A tyrosine stands out in this target's binding site: a broad aromatic ring that offers a flat greasy face and one polar hydroxyl, with apolar residues on one side of it in the sequence and a short, positively charged loop on the other. The target is a helix-turn-helix domain-containing protein, and the sequence used here may be just one domain of it.

Target sequence: MDIMKFIEEAGGPAKAAVLLKETPRTVASWYNGERLPKPMVVCKLMKLTKGQLDYNRVYAPIIAKMAEKEAKALIKKAAE

The binder is a 68-residue minibinder with two helices that touch the target.

Starting binder sequence: QSSLSPGSKEKLLKLLTAEIFERLHKKYKKFMERWEQRQMEAAAGGGAEEAAAEDDAEFDKMEEEDED

This is the structural model for those sequences.
């Protein structure tokens, strides 16, 4: 299970934020590939999920979305 | 005449995404490696959390640089 599926199974960023003691905007920023959680937050996530999440399961899917968004923007700009 | 047919655009997207992913993942990989090393050292919870707080400061500095 990665962080994206955790958010979806919780019922969305707002509900996941309650479980994680984060603001809804913060969790939405992860879900949308806008920002990465800080290392301390990753440690909290690993403790709350009893190890179901780890650094890679948090960072990899968010980085993948960030990378996809950047690649799409570059292709769109090149096509203009 | 376009060099970016639908199939070529999809292939380019995958290649660029993979390249950007590797660059970003490498940039943040240090925090994953530090965490793994702490677990191997059987770090006390307090020690791991203090080290994570120091990692937060480095993380924030990297975000401010806005390198790519």
């Amino acid at each position: 299970m990665d962080i994206m599926k955790f958010i979806e199974e919780a019922g969305g960023p707002a509900k996941a934020a309650v479980l994680l003691k984060e603001t809804p905007r913060t969790v939405a920023s992860w879900y949308n590939g806008e920002r990465l959680p800080k290392p301390m937050v990753v440690c909290k996530l690993m403790k709350l999920t009893k190890g179901q999440l780890d650094y890679n399961r948090v960072y990899a899917p968010i980085i993948a979305k960030m990378a996809e968004k950047e690649a799409k923007a570059l292709i769109k700009k090149a096509a203009e | 005449q376009s060099s970016l047919s639908p199939g070529s655009k999809e292939k380019l997207l995958k290649l660029l995404t993979a390249e950007i992913f590797e660059r970003l993942h490498k940039k943040y990989k240090k925090f994953m490696e530090r965490w793994e090393q702490r677990q191997m050292e059987a770090a006390a919870g307090g020690g791991a959390e203090e080290a994570a707080a120091e990692d937060d400061a480095e993380f924030d500095k990297m975000e401010e640089e806005d390198e790519d």

That tyrosine is Tyr59 of the target. Nearby come Tyr55, Ala60 and Ile63, then a run of small and greasy residues, Ala67, Ala71 and Ile75, with the acidic Glu70 among them. On the other side are Pro39, Met40, Cys43 and Met46, and the loop carrying Arg35 and Lys38. The binder's helix 1 lies along most of this surface. Its helix 2 covers the loop, with Phe59 of the binder resting on Tyr59 of the target.

Everything here, shapes and binding effects alike, comes from computation and not from the bench, so whether any of these designs really binds is unknown. Each variant is compared with the parent sequence, meaning the best design so far.

What happens to binding of the target when the binder carries L24R? Leu24 sits in helix 1 and rests on the target's Ile63. Binding probably improves, and Arg24 joins the parent sequence. The new side chain still lies against Ile63 and adds a salt bridge to Glu70. The likely reason is charge: arginine can pair with that acid, and leucine cannot. Elsewhere, the binder's His25 gains a hydrogen bond to Asn56.

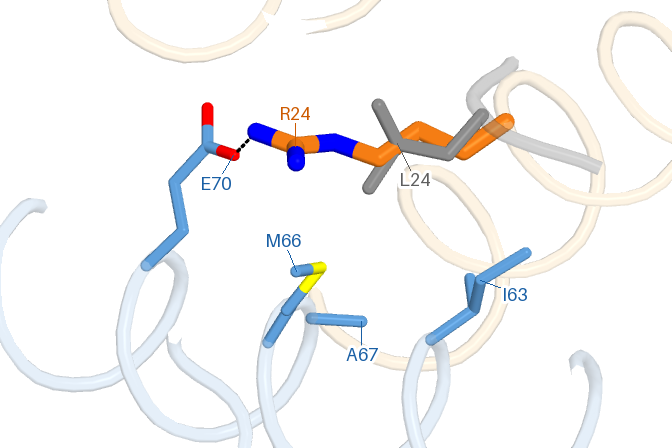
L24R on the binder, with the target's Ile63, Met66, Ala67 and Glu70; the old side chain is gray, the new one orange and the target's residues blue. The close-ups each come from a single predicted structure, whose polar contacts are dashed; the description keeps to bonds found in a majority of the models.

Should I prioritize M32H/D60P when choosing which binders to make? Met32, in helix 1, touches Pro39, Tyr55 and Tyr59 of the target, while Asp60, in helix 2, forms a salt bridge with Lys38. No, deprioritize it; binding is predicted to fall. His32 keeps its neighbors and gains a hydrogen bond to Tyr59, but Pro60 only grazes Arg35, and the binder's Glu63 loses its own contacts with Arg35 and Leu36. Lost charge pairing on the loop is a plausible cause, though the pair can't be separated. The parent sequence stays as it was.

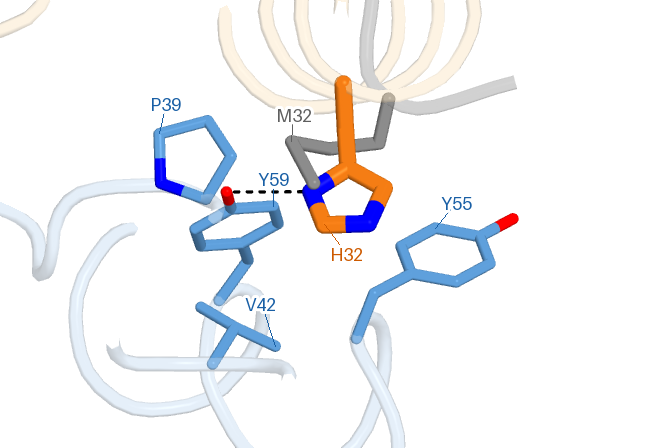
M32H on the binder, beside the target's Pro39, Val42, Tyr55 and Tyr59.

Any binding penalty from Q1S/W35Y/Q39M/D56A? Gln1, in the leading loop, has no lasting contact. In helix 1, Trp35 covers Pro39, Met40 and Cys43 of the target and Gln39 grazes Met40; in helix 2, Asp56 lies against Lys38. None expected, and no bonus either. Tyr35 holds on to Pro39 alone, while Ser1, Met39 and Ala56 touch nothing steadily. The binder's Glu63 now forms a salt bridge with Lys38, which may offset some of the losses. The parent sequence is unchanged.

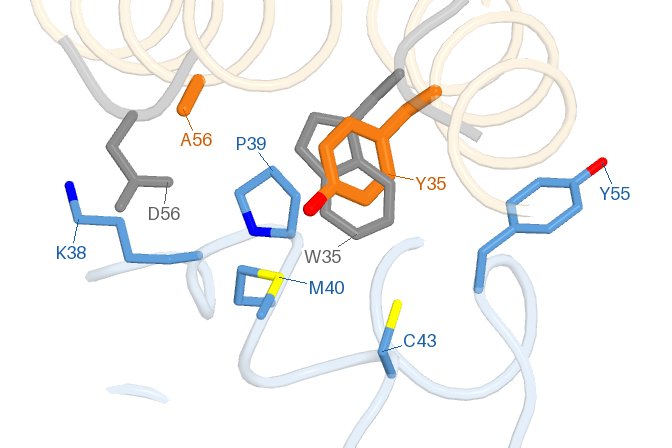
W35Y and D56A on the binder, with the target's Lys38, Pro39, Met40, Cys43 and Tyr55.

Assess whether W35F/E36Q/D60E/E63Q damages binding to the target. Trp35 is on Pro39, Met40 and Cys43, and its helix 1 neighbor Glu36 is on Tyr55. In helix 2, Asp60 pairs with Lys38, and Glu63 pairs with Arg35 and hydrogen-bonds to the backbone of Leu36. It doesn't, by prediction; binding improves, and all four substitutions are carried forward. Phe35 keeps every contact of the tryptophan, and Gln63 keeps the backbone hydrogen bond without the salt bridge. Glu60 now pairs with Arg35 while still touching Lys38, perhaps because glutamate is longer than aspartate. Gln36 only brushes Met46. Which substitution helps most is not resolved.

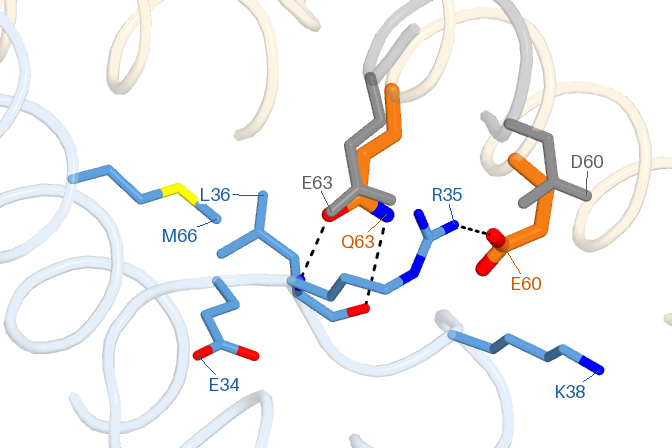
D60E and E63Q on the binder, with the target's Glu34, Arg35, Leu36, Lys38 and Met66.

Is K29V tolerated without loss of affinity? Lys29, in helix 1, lies against the target's Tyr55. Yes, it is probably tolerated, with affinity unchanged, and the parent sequence keeps its lysine. Val29 also lies against Tyr55. Both the lysine's carbon chain and the valine can offer that ring an apolar surface, which may be why the exchange costs nothing.

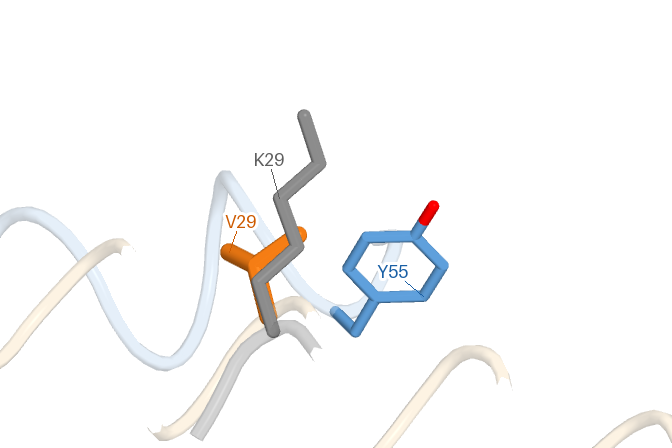
K29V on the binder, next to the target's Tyr55.

How should the H25L/D55A variant be ranked against the running best in binding the target? His25, in helix 1, hydrogen-bonds to Asn56 and touches Ala60 and Ile63. Asp55, in helix 2, has no steady partner. Above the reference, by prediction, so both substitutions enter the parent sequence. Leu25 gives up the hydrogen bond but covers Tyr59 along with Ala60 and Ile63, and Ala55 just grazes Pro39. An apolar side chain plausibly suits this greasy patch better, though the two changes were never tested apart.

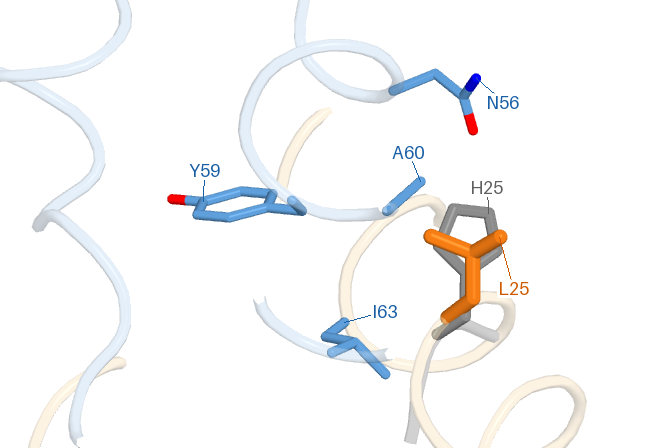
H25L on the binder, with the target's Asn56, Tyr59, Ala60 and Ile63.

What happens to binding of the target when the binder carries T17I/F59W? Thr17, in helix 1, touches Ala67 and Glu68. Phe59, in helix 2, covers the loop from Leu36 to Pro39 and reaches Tyr59. Binding probably deteriorates, and the parent sequence stands. Ile17 keeps both of its neighbors. Trp59 keeps the loop but loses Tyr59, and the binder's Asp56 lets go of Met40 and its backbone. The bulkier tryptophan may fit less well here, but the pair leaves that open.

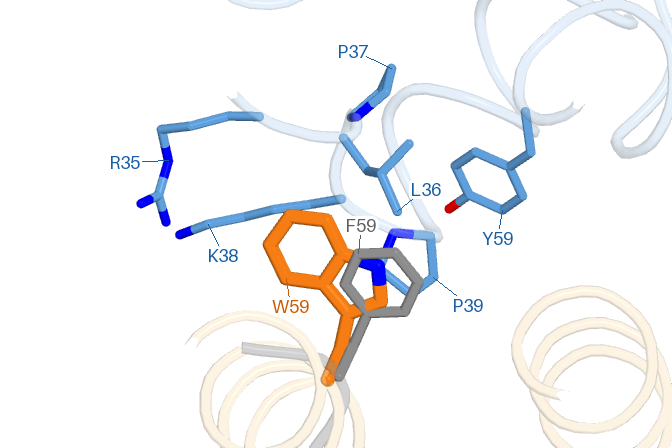
F59W on the binder, with the target's Arg35, Leu36, Pro37, Lys38, Pro39 and Tyr59.

Should I prioritize L16I/F35H when choosing which binders to make? Both sit in helix 1: Leu16 against Ala71 and Leu74 of the target, Phe35 against Pro39, Met40 and Cys43. No, deprioritize it; binding is expected to fall, and neither is kept. Ile16 trades Leu74 for Ile75 and stays on Ala71. His35 retains only Pro39. Histidine is more polar than phenylalanine, a likely poor match for Met40 and Cys43.

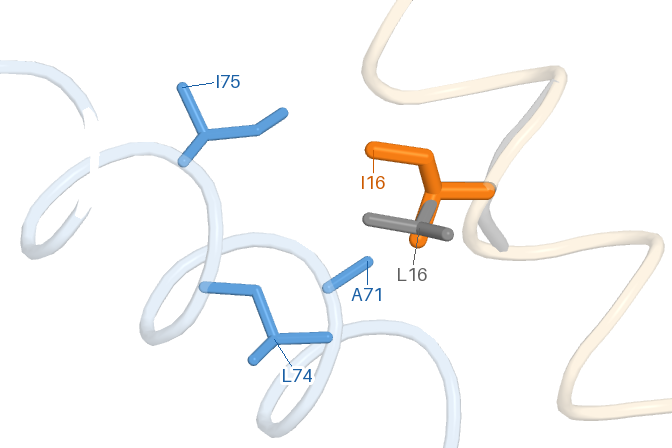
L16I on the binder, with the target's Ala71, Leu74 and Ile75.

Any binding penalty from L13G/Y28A/M32A/D56F? Three of these are in helix 1: Leu13 on Ala71, Lys72 and Ile75; Tyr28 on Leu36 and Ile63; Met32 on Pro39, Val42, Tyr55 and Tyr59. In helix 2, Asp56 touches Lys38 and hydrogen-bonds to the backbone of Met40. Yes, a large predicted penalty, so the parent sequence holds. Gly13 scarcely touches its old partners, Ala28 meets only Tyr59, Ala32 keeps only Tyr55, and Phe56 loses the hydrogen bond. Removing so much apolar side chain at once probably accounts for much of the drop, without saying which position matters most.

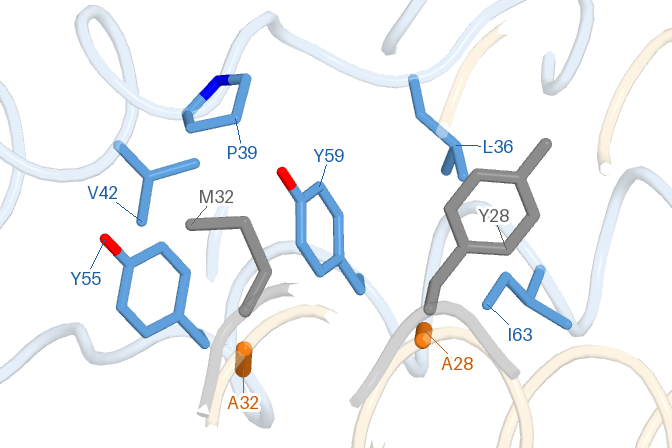
Y28A and M32A on the binder, with the target's Leu36, Pro39, Val42, Tyr55, Tyr59 and Ile63.

Assess whether L16I, on its own, damages binding to the target. Leu16 again starts on Ala71 and Leu74. It doesn't, according to the prediction; binding is stable, and the leucine stays in the parent sequence for now. Ile16 shifts from Leu74 to Ile75 and keeps Ala71. The two side chains are equally greasy and similar in size, which fits a level result. It also suggests that F35H accounts for most of the loss when the two are combined.

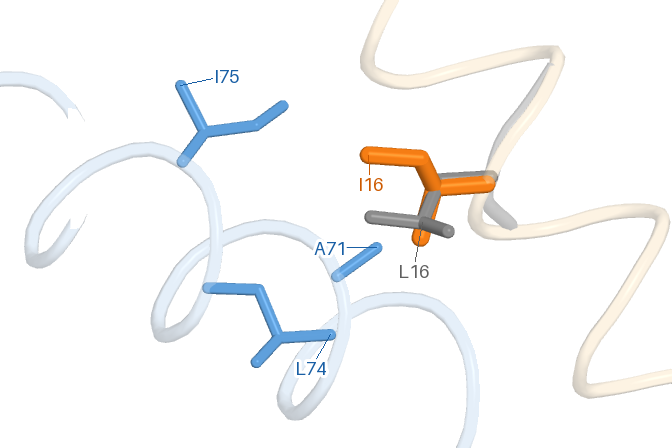
L16I alone on the binder, with the target's Ala71, Leu74 and Ile75.

Is L12I/F21I/M32L/A55Q tolerated without loss of affinity? In helix 1, Leu12 rests on Ile75, Phe21 on Ala60, Ile63 and Ala64, and Met32 on Pro39, Val42, Tyr55 and Tyr59. Ala55, in helix 2, grazes Pro39. No, much affinity is lost in the prediction, and nothing is carried forward. Ile12 keeps Ile75, Ile21 swaps Ala60 for Ala67, Leu32 drops Val42, and Gln55 touches nothing steadily. Losing the large aromatic ring at position 21 may contribute, but the listed contacts change too little to explain so big a drop.

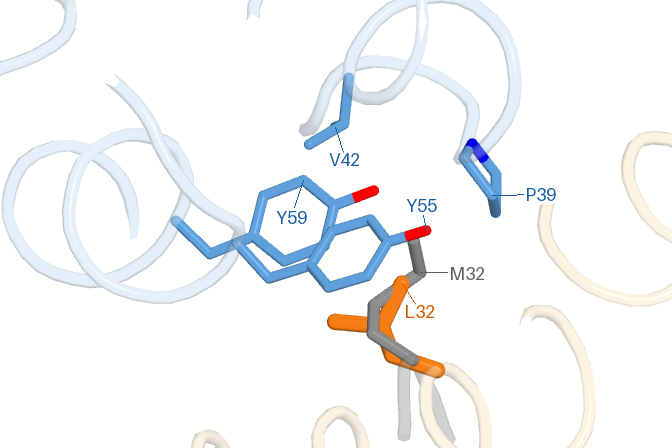
M32L on the binder, with the target's Pro39, Val42, Tyr55 and Tyr59.

How should the A52E variant be ranked against the running best in binding the target? Ala52 is a small residue in helix 2, set against the target's Met40. Below the reference, by prediction, so the alanine stays. Glu52 still touches Met40, while the binder's Leu25 loses Tyr59. A charged side chain is a likely mismatch for apolar Met40, where a small methyl group sits comfortably.

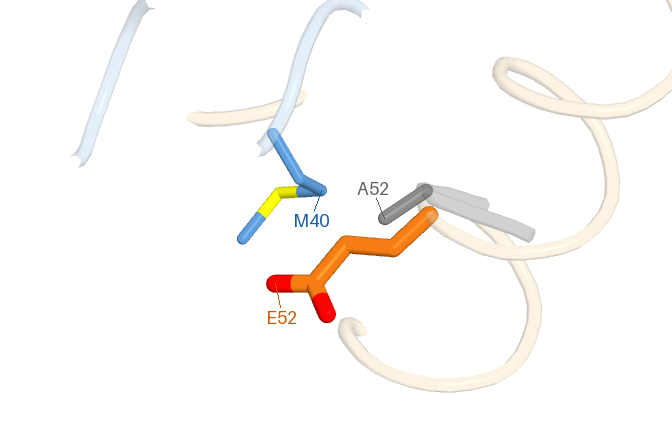
A52E on the binder, next to the target's Met40.

What happens to binding of the target when the binder carries L12V? Leu12, near the start of helix 1, rests on the target's Ile75. Binding probably stays level, and the parent sequence keeps leucine. Val12 holds the same contact, and Leu25 again loses Tyr59, this time at no predicted cost. Valine is smaller but just as apolar, which seems to be enough for Ile75.

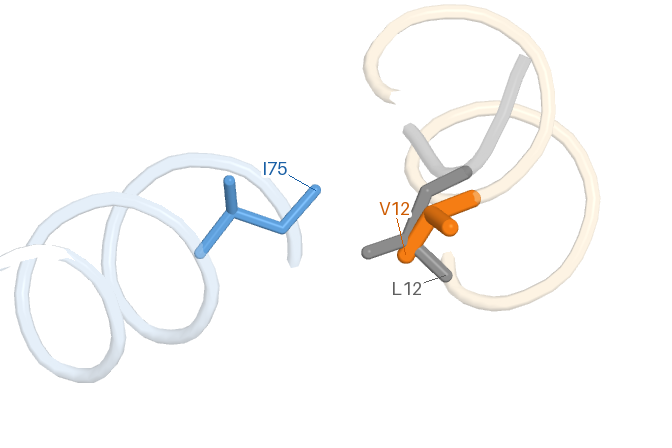
L12V on the binder, beside the target's Ile75.

Should I prioritize S2L when choosing which binders to make? Ser2 lies in the loop ahead of helix 1 and only brushes Ala79, near the target's end. No particular reason; binding is predicted to be unchanged, and the serine remains. Leu2 brushes Ala78 instead. A greasier side chain likely gains little where it finds no firm partner.

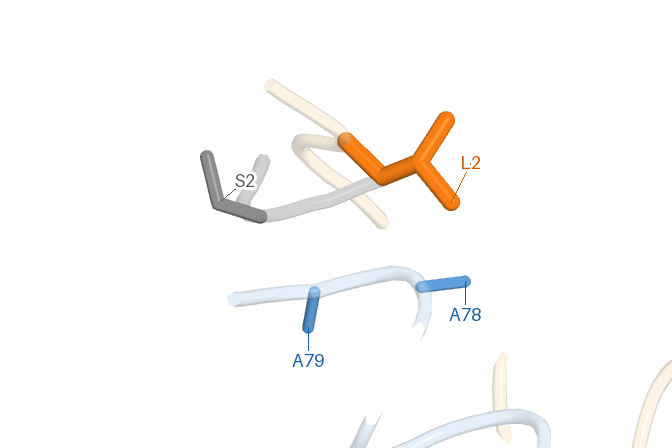
S2L on the binder, with the target's Ala78 and Ala79.

Any binding penalty from Q63D? Gln63, in helix 2, lies on Arg35 and Leu36 of the target and hydrogen-bonds to the backbone of Leu36. Yes, a large one is expected from this single substitution, so glutamine stays. Asp63 has no steady contact at all, and the binder's Glu60 loses its salt bridge with Arg35. Length is the likely problem: aspartate is shorter than glutamine, and the longer glutamate held these same contacts in an earlier parent sequence.

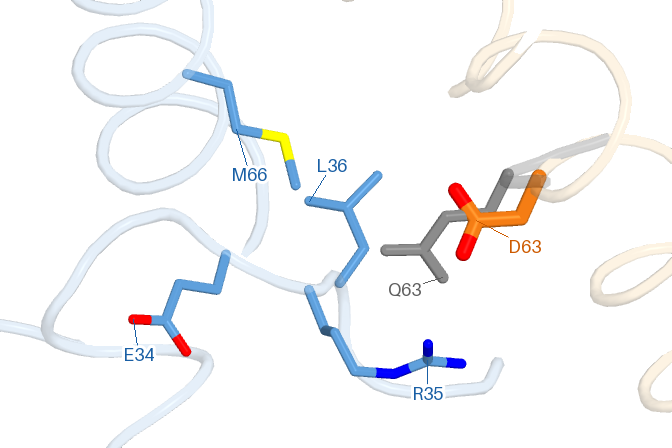
Q63D on the binder, with the target's Glu34, Arg35, Leu36 and Met66.

Assess whether L12V/I20R/R23Y/F59R damages binding to the target. In helix 1, Leu12 is on Ile75, Ile20 on Ala67, Glu70 and Ala71, and Arg23 barely meets Glu70. In helix 2, Phe59 covers Leu36 through Pro39 and Tyr59. It does, by prediction; binding suffers badly, and the parent sequence is kept. Val12 keeps Ile75, and Arg20 gains a salt bridge with Glu70 but loses Ala71. Tyr23 touches nothing steadily. Arg59 retains only Leu36, with a hydrogen bond to its backbone. A positive charge close to Arg35 and Lys38 is a likely part of the trouble. L12V is level by itself, so the loss probably lies among the other three.

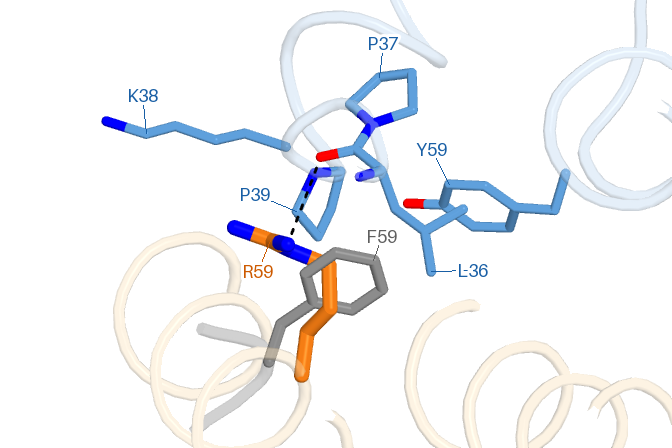
F59R on the binder, with the target's Leu36, Pro37, Lys38, Pro39 and Tyr59.

Is Q39N tolerated without loss of affinity? Gln39, late in helix 1, makes only a glancing contact with the target's Met40. No, some affinity is probably lost, and glutamine stays. Asn39 has no steady contact. That hardly explains the result, since Met39 also lacked one in a variant that came out level. The cause remains open.

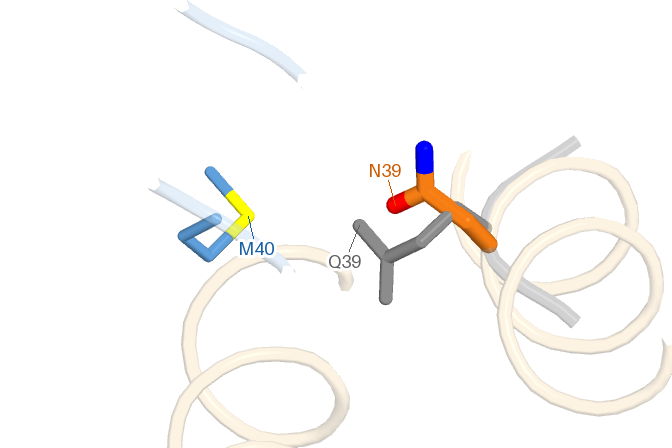
Q39N on the binder, next to the target's Met40.

How should the L16I/K29V/Q36F/Q39M variant be ranked against the running best in binding the target? All four positions are in helix 1. Leu16 lies on Ala71 and Leu74, Lys29 barely meets Asn56, Gln36 touches Tyr55, and Gln39 grazes Met40. Above the reference, by prediction, and all four join the parent sequence. Ile16 sits on Ala71 and Ile75, Val29 on Tyr55, and Met39 on nothing steady. Phe36 now covers Cys43, Met46 and Tyr55. L16I and K29V are each level alone, so the new aromatic ring on an apolar patch is the likeliest source of the gain, though Q36F was not tried by itself.

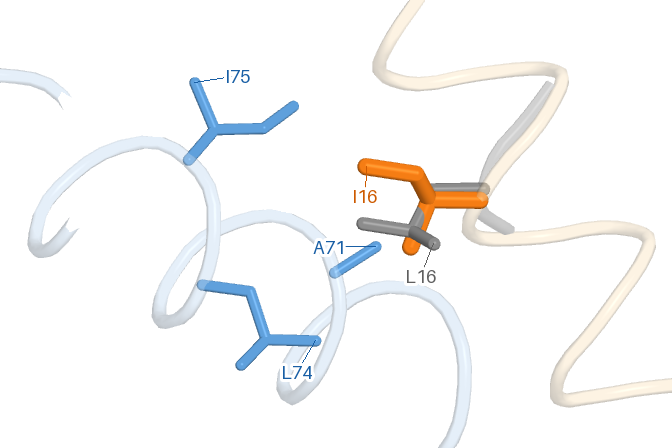
L16I on the binder, as part of the four-substitution variant, with the target's Ala71, Leu74 and Ile75.

What happens to binding of the target when the binder carries V29E/F35S/F36Y/E60Y? In helix 1, Val29 is on Tyr55, Phe35 on Pro39, Met40 and Cys43, and Phe36 on Cys43, Met46 and Tyr55. Glu60, in helix 2, lies against Lys38. Binding probably deteriorates, and the parent sequence stands. Glu29 hydrogen-bonds to Asn56 instead, Ser35 touches nothing steadily, Tyr36 loses Met46, and Tyr60 hydrogen-bonds to Lys38. The small, polar serine gives up a whole apolar contact, a plausible contributor, but the four effects can't be told apart.

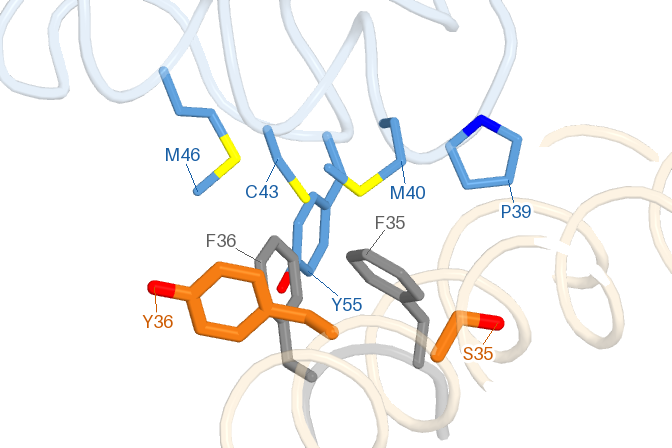
F35S and F36Y on the binder, with the target's Pro39, Met40, Cys43, Met46 and Tyr55.

The overall best is therefore the parent sequence that carries L16I/K29V/Q36F/Q39M on top of the earlier gains. It is predicted to bind far better than the starting design.

Final binder sequence: QSSLSPGSKEKLLKLITAEIFERRLKKYVKFMERFFQRMMEAAAGGGAEEAAAEADAEFEKMQEEDED

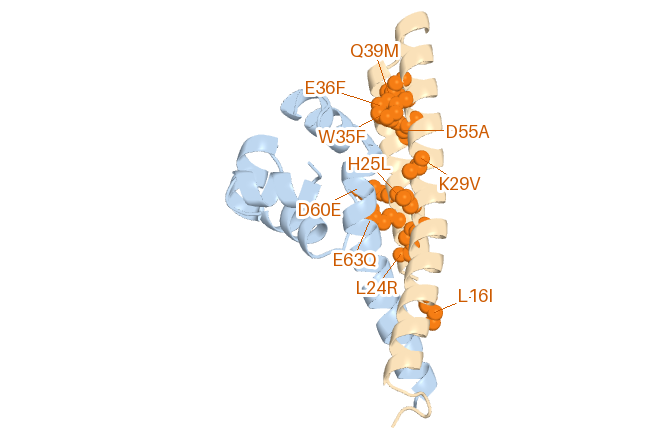
The whole final complex, with the target in pale blue, the binder in pale orange and the side chains that differ from the start as orange spheres.

What does this target want from a binder? The predictions favor a long, mostly apolar helix 1. Its early positions lie on Ala67, Ala71 and Ile75, where positions 12 and 16 need a greasy side chain but not a particular one: valine does as well as leucine at 12, and isoleucine as well as leucine at 16. Leu13, Ile20 and Phe21 are best left alone, since changes there appear only in groups that lose heavily. At position 24, arginine is favored for its pairing with Glu70.

Further along, leucine at 25 looks well suited to Tyr59, Ala60 and Ile63, though its gain came alongside D55A. Around Tyr55, Cys43 and Met46, the predictions favor apolar and aromatic side chains: valine or lysine at 29, and phenylalanine at both 35 and 36. Polar replacements at 35 carry risk: histidine and serine sit in losing variants, while tyrosine is in one that came out level. Met32 should probably stay, as histidine, alanine and leucine all appear in variants that lose, though never alone.

On helix 2, the loop calls for reach and the right charge. Position 63 wants a side chain as long as glutamine or glutamate, and aspartate is the clearest single substitution to avoid. Glutamate at 60 suits Arg35 and Lys38. Phenylalanine at 59 is the safest choice, with tryptophan and arginine both found in losing groups. Position 52 should stay small and uncharged. Asp56 is worth keeping for its hydrogen bond to the backbone of Met40, although one group without it came out level. Asparagine at 39 is best avoided, for reasons the contacts don't show, and the leading loop seems to matter little.